Interviewer: The target is antibiotic biosynthesis monooxygenase from a Gammaproteobacteria bacterium, with this sequence: MAVVLTGYIKVSRSERRVIQQHLAQHIQNTRQEAGCLAFEVNQSAEDDCVFTVFECFKDQAAFESHQARVKVSLWGEISRNAERVYSIETRDAATSVKAL

The starting nanobody is: QVQLVESGGGLVQAGGSLRLSCAASRRLGETFAVAWFRQAPGKEREFVAKIEWEFGFATYGDSVKGRFTISRDKGKNTVYLQMDSLKPEDTAVYYCAAREPRPYRIVTEEDYYWGQGTQVTVSS

The two are predicted to dock like this:
């Protein structure tokens, strides 16, 4: 069962720029994780303090490894106060892919 | 706490369109997400689309991307699913579901408020 995270984060105006400055490295670090199937974070055109988030990991173990890495990372520290308006779901992405 | 009522289901020929509505019994908080799921006989429930209430960010399942559009009207407290280019494979009961964010654990069906479902039948 793939693990899918969708939604957004909202950061304070005072933290917006430091988040932007470190976002590319966070994305690169996440995409190189073995179980990362997709990882997208985009600043909203409508509110520059809002970042849409889409994540897909091959299984729960891959997702938990990602969370453990982030918890002790620079990104984890600089984003600790972000409001997290997202949810984590399981989907049968492997079955959907195999059906093609 | 929140009751959801779907409407707009019915019988339509392949290539046709339908618009589903989901009315919430009360004003949703800005951090809510509203999703559509569907279930065909003998199949597992499938994610169709989700919209974030405050900003209207939408995500879609692969099988419907480019054909279905989710939207919301905050003034009417209602979510819509515009279904275009319908196929027989889209035949299912469509469920509206709503929840607050669960950022720290995998959500389960018990985390949602569920509508009763509305039948969509696409004939060939």
């Amino acid at each position: 069962m793939a693990v899918v995270l969708t939604g957004y984060i909202k950061v304070s105006r005072s933290e917006r720029r430091v988040i932007q400055q470190h976002l590319a490295q966070h994305i690169q670090n996440t995409r190189q994780e073995a179980g990362c199937l997709a990882f997208e974070v985009n600043q909203s055109a409508e509110d520059d303090c809002v970042f849409t988030v889409f994540e897909c990991f091959k299984d729960q173990a891959a997702f938990e490894s990602h969370q453990a890495r982030v918890k002790v990372s620079l990104w984890g520290e600089i984003s600790r106060n972000a409001e997290r308006v997202y949810s984590i779901e399981t989907r049968d992405a492997a079955t959907s892919v195999k059906a093609l | 706490q929140v009751q959801l009522v779907e409407s707009g289901g019915g019988l339509v020929q392949a290539g046709g369109s339908l618009r589903l509505s989901c009315a919430a019994s009360r004003r949703l908080g800005e951090t809510f997400a509203v999703a559509w799921f569907r279930q065909a006989p003998g199949k597992e429930r499938e994610f169709v689309a989700k919209i974030e209430w405050e900003f209207g960010f939408a995500t879609y399942g692969d099988s419907v991307k480019g054909r279905f559009t989710i939207s919301r009207d905050k003034g009417k407290n209602t979510v819509y699913l515009q279904m275009d280019s319908l196929k027989p494979e889209d035949t299912a009961v469509y469920y509206c579901a709503a929840r607050e964010p669960r950022p720290y654990r995998i959500v389960t069906e018990e985390d949602y408020y569920w509508g009763q479902g509305t039948q969509v039948t696409v004939s060939s």

Designer: All structures and binding effects here are computational predictions, not experimental measurements.

Interviewer: Numbering each chain sequentially, the first trial changes the binder's F to V at position 57, in CDR2. What happens?

Designer: It is predicted to be strongly deleterious. F57 rests against the target's Y8, S44, V50 and T52, whereas the valine variant has no reliable binding pose. Valine is also hydrophobic, but probably too short to cover that surface. The starting design remains the template, the best so far, on which the next change is made.

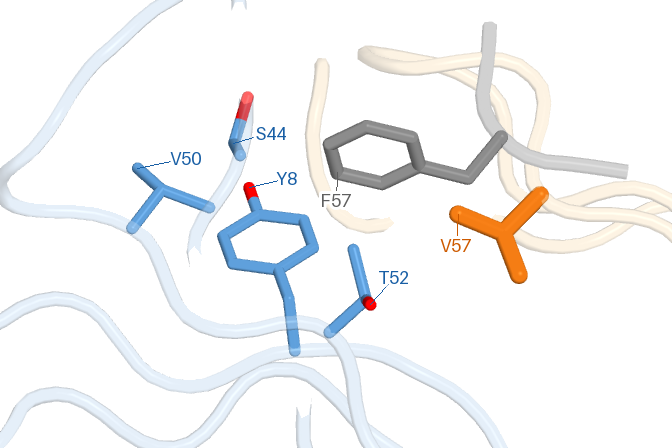
F to V at binder position 57, with the old side chain gray, the new one orange, and target residues Y8, S44, V50 and T52 blue. In every panel, a dashed line is a polar contact in that particular model; the description keeps to bonds found in a majority of the models.

Interviewer: What about R to I at position 102, in CDR3?

Designer: That scores above the template. R102 uses its backbone to hydrogen bond with the target's Y86 and S87. I102 keeps the S87 bond and loses the one to Y86, while the binder's P103 gains contact with the target's R84. The arginine side chain seems dispensable, and removing its charge near R84 may help. I102 joins the template.

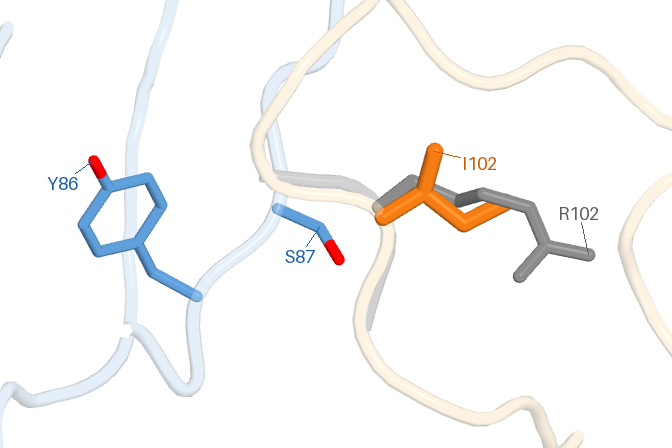
R to I at position 102, with the target's Y86 and S87.

Interviewer: And A to G at position 58, in CDR2?

Designer: It scores far below the template. A58 only grazes the target's A99 and L100, and glycine makes no lasting contact. So small a loss hardly explains the result, though glycine's flexibility might unsettle the neighbouring F57.

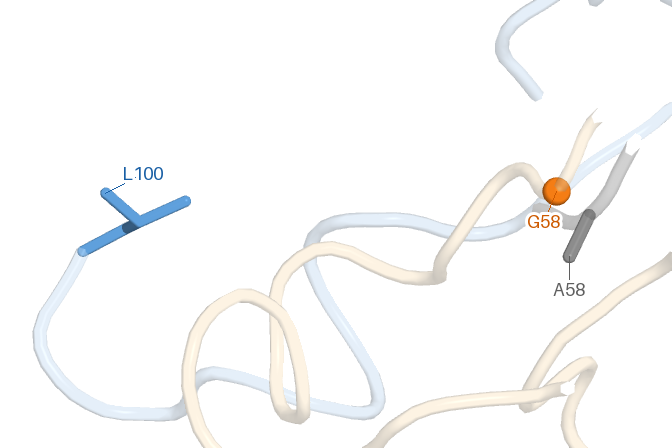
A to G at position 58, with the target's L100.

Interviewer: How does R to G at position 105, in CDR3, fare?

Designer: The change is predicted to be highly deleterious. R105 merely brushes the target's I88, yet with glycine the complex has no dependable arrangement. Arginine may matter for the loop's own shape, which its target contacts would not reveal.

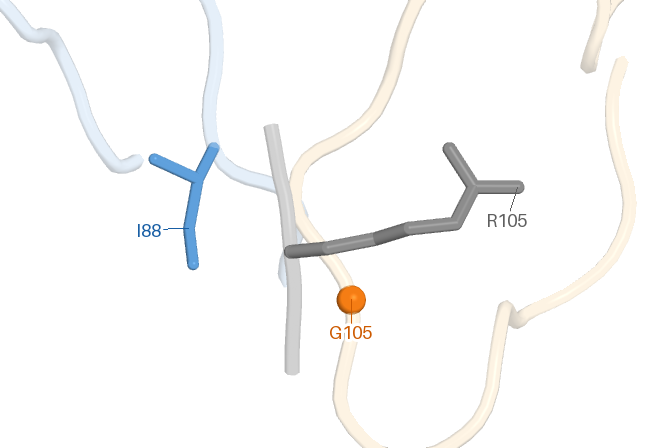
R to G at position 105, with the variant overlaid on the template's pose beside the target's I88.

Interviewer: Back at position 57, what does F to S do?

Designer: It falls far below the template. The ring lies against the target's Y8, V50 and T52, while serine holds no stable contact. The binder's K50 gains a salt bridge to the target's E89, and its F55 reaches E46. However, K50 loses its bond to the target's T6 backbone, and the binder's E52 and P103 leave Y8 and R84, respectively. Together with valine, this suggests that position 57 needs a large, flat side chain.

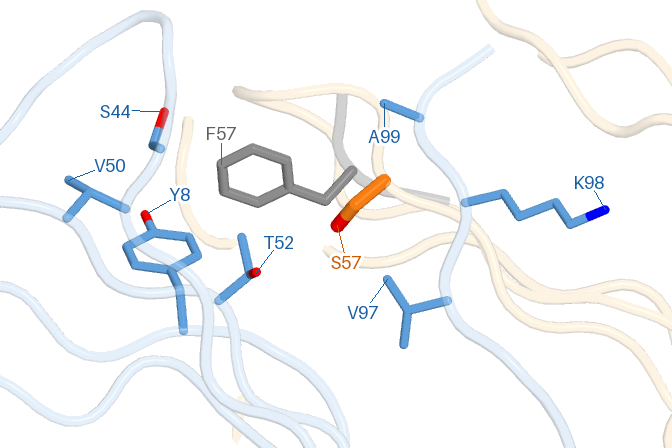
F to S at position 57, with target residues including Y8, S44, V50 and T52.

Interviewer: And R to A at position 105?

Designer: That is predicted to be strongly deleterious. Alanine keeps the same faint touch on the target's I88, and the binder's Y104 gains contact with the target's R84, so the contacts don't explain the drop. Since alanine and glycine both fare badly, added flexibility is unlikely to be the whole story. Arginine's length or charge probably matters.

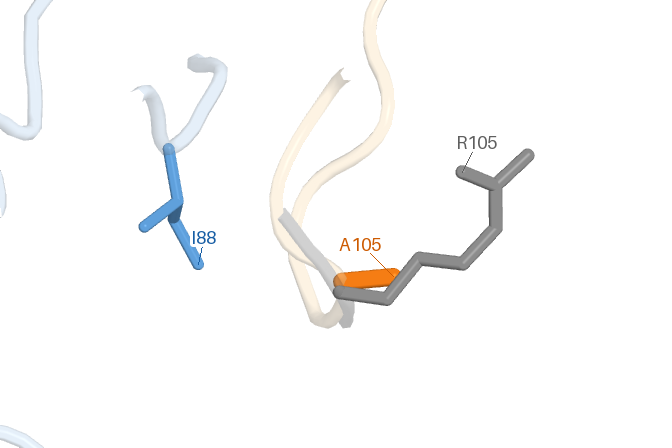
R to A at position 105, with the target's I88.

Interviewer: What follows from P to A at position 103, in CDR3?

Designer: The variant scores well below the template, a large loss. P103 nestles against the target's R84 and Y86, and with alanine no convincing pose emerges. Proline's ring both offers a packing surface and restricts the backbone, and either role could be missed.

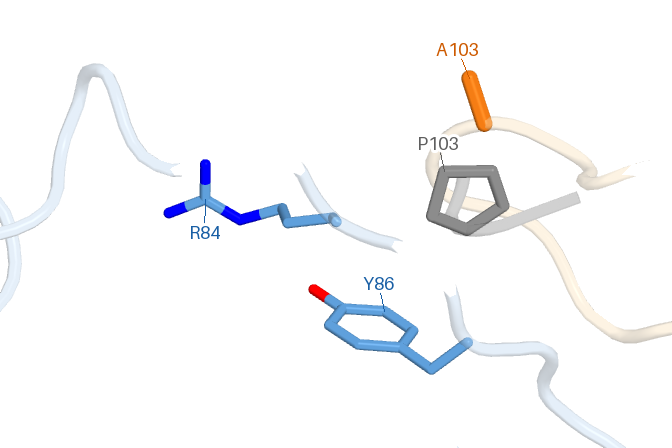
P to A at position 103, with the variant overlaid on the template's pose beside the target's R84 and Y86.

Interviewer: How about P to T at position 101, in the same loop?

Designer: It is predicted to be deleterious. P101 sits against the target's V85, and threonine touches both V85 and Y86. The wider contact brings no benefit, perhaps because the loop loses rigidity or because a hydroxyl suits the nonpolar V85 less well.

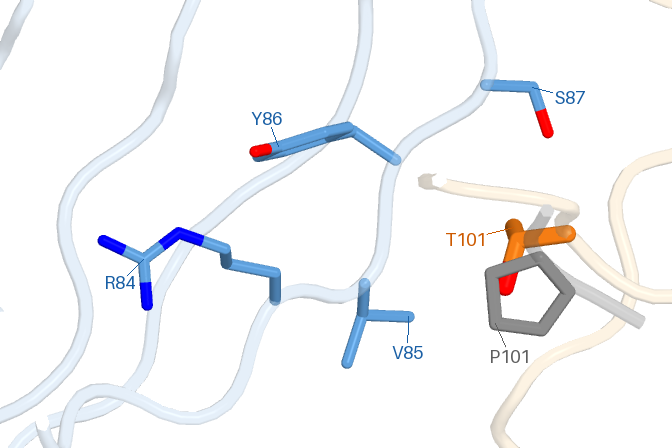
P to T at position 101, with the target's R84, V85, Y86 and S87.

Interviewer: Further along CDR3, what about Y to G at position 112?

Designer: It scores far below the template. Y112 hydrogen bonds to the target's E89, while glycine has no persistent contact. The binder shifts, and its R99 and I102 both lose their bonds to the target's S87. The tyrosine plausibly helps hold CDR3 in place along this strand.

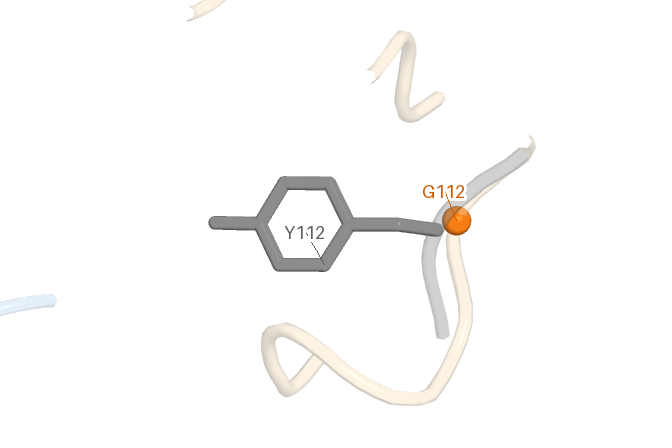
Y to G at position 112, with the previous binder overlaid on the new pose and no target residue near enough to show.

Interviewer: What is the outcome of R to I at position 99, also in CDR3?

Designer: That change is predicted to be beneficial. R99 makes a hydrogen bond to the target's S87 and a salt bridge to E89, whereas isoleucine only skims S87. Meanwhile, the binder's I102 regains its backbone bond with the target's Y86, and its I106 picks up contact with the target's V3. A compact side chain may let the loop settle better against the strand, outweighing the lost salt bridge. The template now carries I99 and I102.

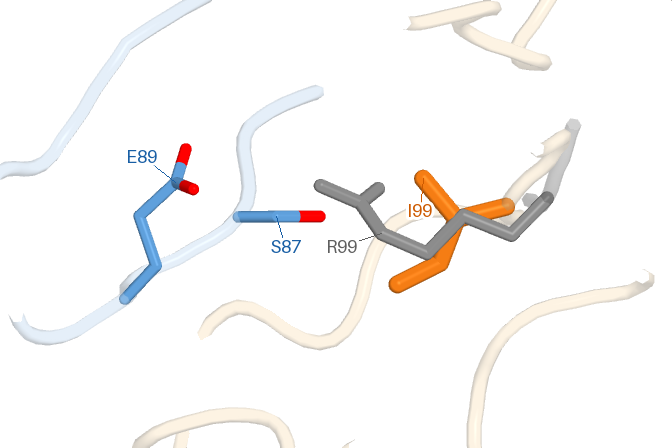
R to I at position 99, with the target's S87 and E89.

Interviewer: And T to D at position 59, in CDR2?

Designer: It is predicted to be neutral. T59 leans on the target's T6, while aspartate instead forms a salt bridge with the target's R91. Charged groups give up favorable contact with water when they pair, so the exchange may roughly cancel. The template keeps T59.

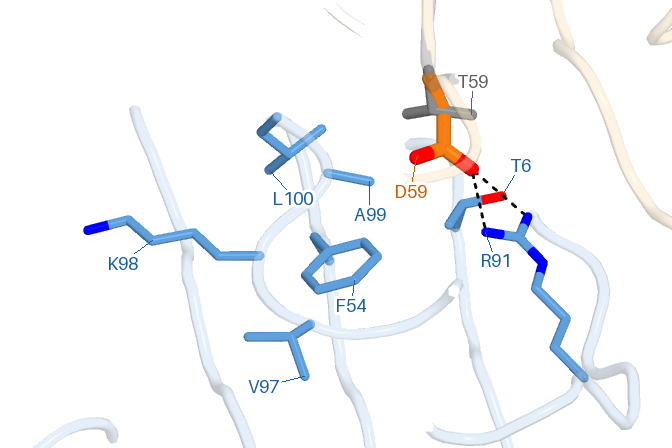
T to D at position 59, with target residues including T6, F54 and R91.

Interviewer: In the same loop, what does F to P at position 55 do?

Designer: The result is far below the template. F55 covers the target's Y8 and V50, and the proline variant finds no trustworthy pose. Proline probably cannot reach across that patch, and its constrained backbone may distort the loop.

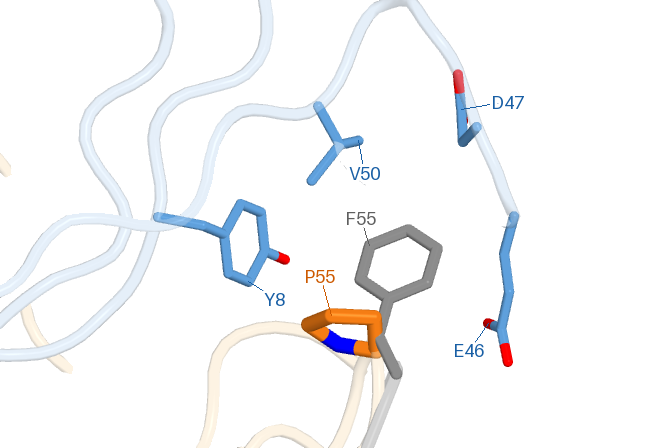
F to P at position 55, with the variant overlaid on the template's pose beside the target's Y8, E46, D47 and V50.

Interviewer: And F to M at position 55?

Designer: That scores about level with the template. Methionine lies against the target's Y8 and V50 just as phenylalanine does. A long, nonpolar side chain appears sufficient here, even without a ring. F55 stays.

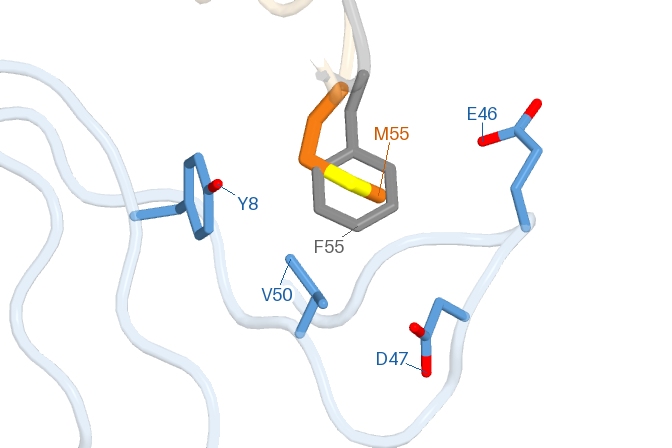
F to M at position 55, with the target's Y8, E46, D47 and V50.

Interviewer: Returning to position 103, how does P to G fare?

Designer: It is predicted to be strongly deleterious. Proline's contacts with the target's R84 and Y86 give way to a glancing touch on I88. The binder's Y104 now meets R84, and its K50 bonds to the target's S87. But its F57 leaves the target's Y8 and V50, and its T59 moves from T6 to F54. Loosening CDR3 seems to disturb CDR2 as well.

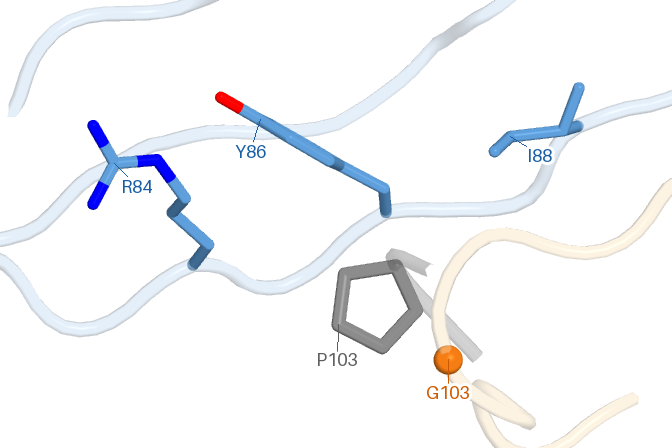
P to G at position 103, with the target's R84, Y86 and I88.

Interviewer: What about P to E there?

Designer: Glutamate scores far below the template. It still lies against the target's R84 and Y86, though without a salt bridge to R84. The binder's F55 gains contact with the target's E46, but its F57 loses V50, and its T59 again trades T6 for F54. Since keeping the local contacts is not enough, proline's hold on the backbone is the likelier requirement.

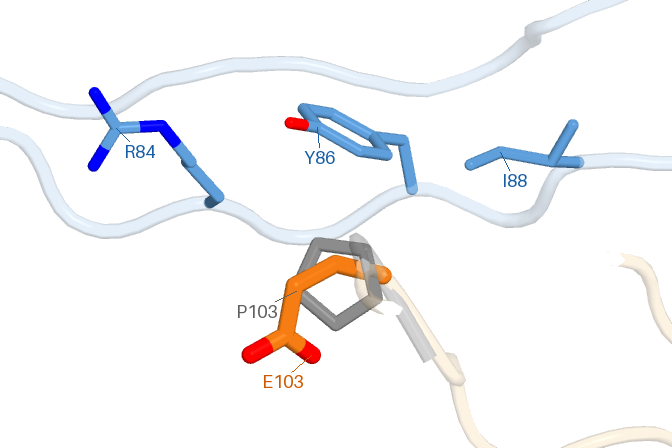
P to E at position 103, with the target's R84, Y86 and I88.

Interviewer: And F to Y at position 55?

Designer: The change is predicted to be neutral. Tyrosine preserves the packing against the target's Y8 and V50 and adds a hydrogen bond to D47. That bond, to a loop residue, may simply replace one with water. The template keeps F55.

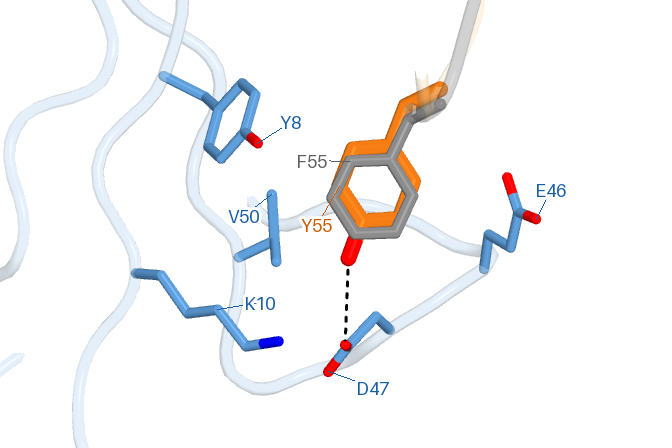
F to Y at position 55, with the target's Y8, K10, E46, D47 and V50.

Interviewer: Which design comes out best overall?

Designer: The one with R to I at positions 99 and 102. It scores above the starting design and has a confidently predicted interface. Its sequence is: QVQLVESGGGLVQAGGSLRLSCAASRRLGETFAVAWFRQAPGKEREFVAKIEWEFGFATYGDSVKGRFTISRDKGKNTVYLQMDSLKPEDTAVYYCAAIEPIPYRIVTEEDYYWGQGTQVTVSS

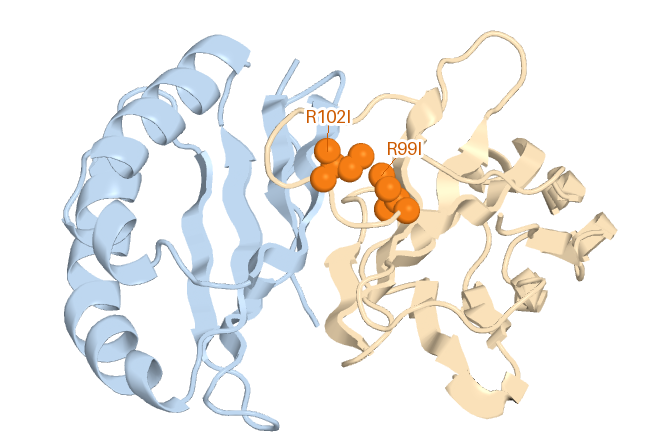
The whole final complex, with the target pale blue, the binder pale orange, and side chains that differ from the start shown as orange spheres.

Interviewer: So what does this target want from a binder?

Designer: The predictions favor a CDR3 shaped to follow the target's strand from R84 to T90. The binder's I102 and V107 pair their backbones with the target's Y86 and I88, while P101, P103 and I106 pack along that strand. Isoleucine is preferred to arginine at 99 and 102. The prolines at 101 and especially 103 are best kept, as are R105 and Y112, which may support the loop.

In CDR2, the predictions favor bulky, largely nonpolar side chains over the target's Y8 and V50: phenylalanine at 57, and phenylalanine, methionine or tyrosine at 55. The binder's K50 hydrogen bonds to the target's T6, though no trial changes it.

The changes to avoid are small side chains at 57, proline at 55, and glycine at 58, 103, 105 or 112, even where the original residue hardly meets the target. A new salt bridge from 59 or hydrogen bond from 55 brings no predicted gain, so preserving loop shape and packing appears to matter more than adding polar contacts.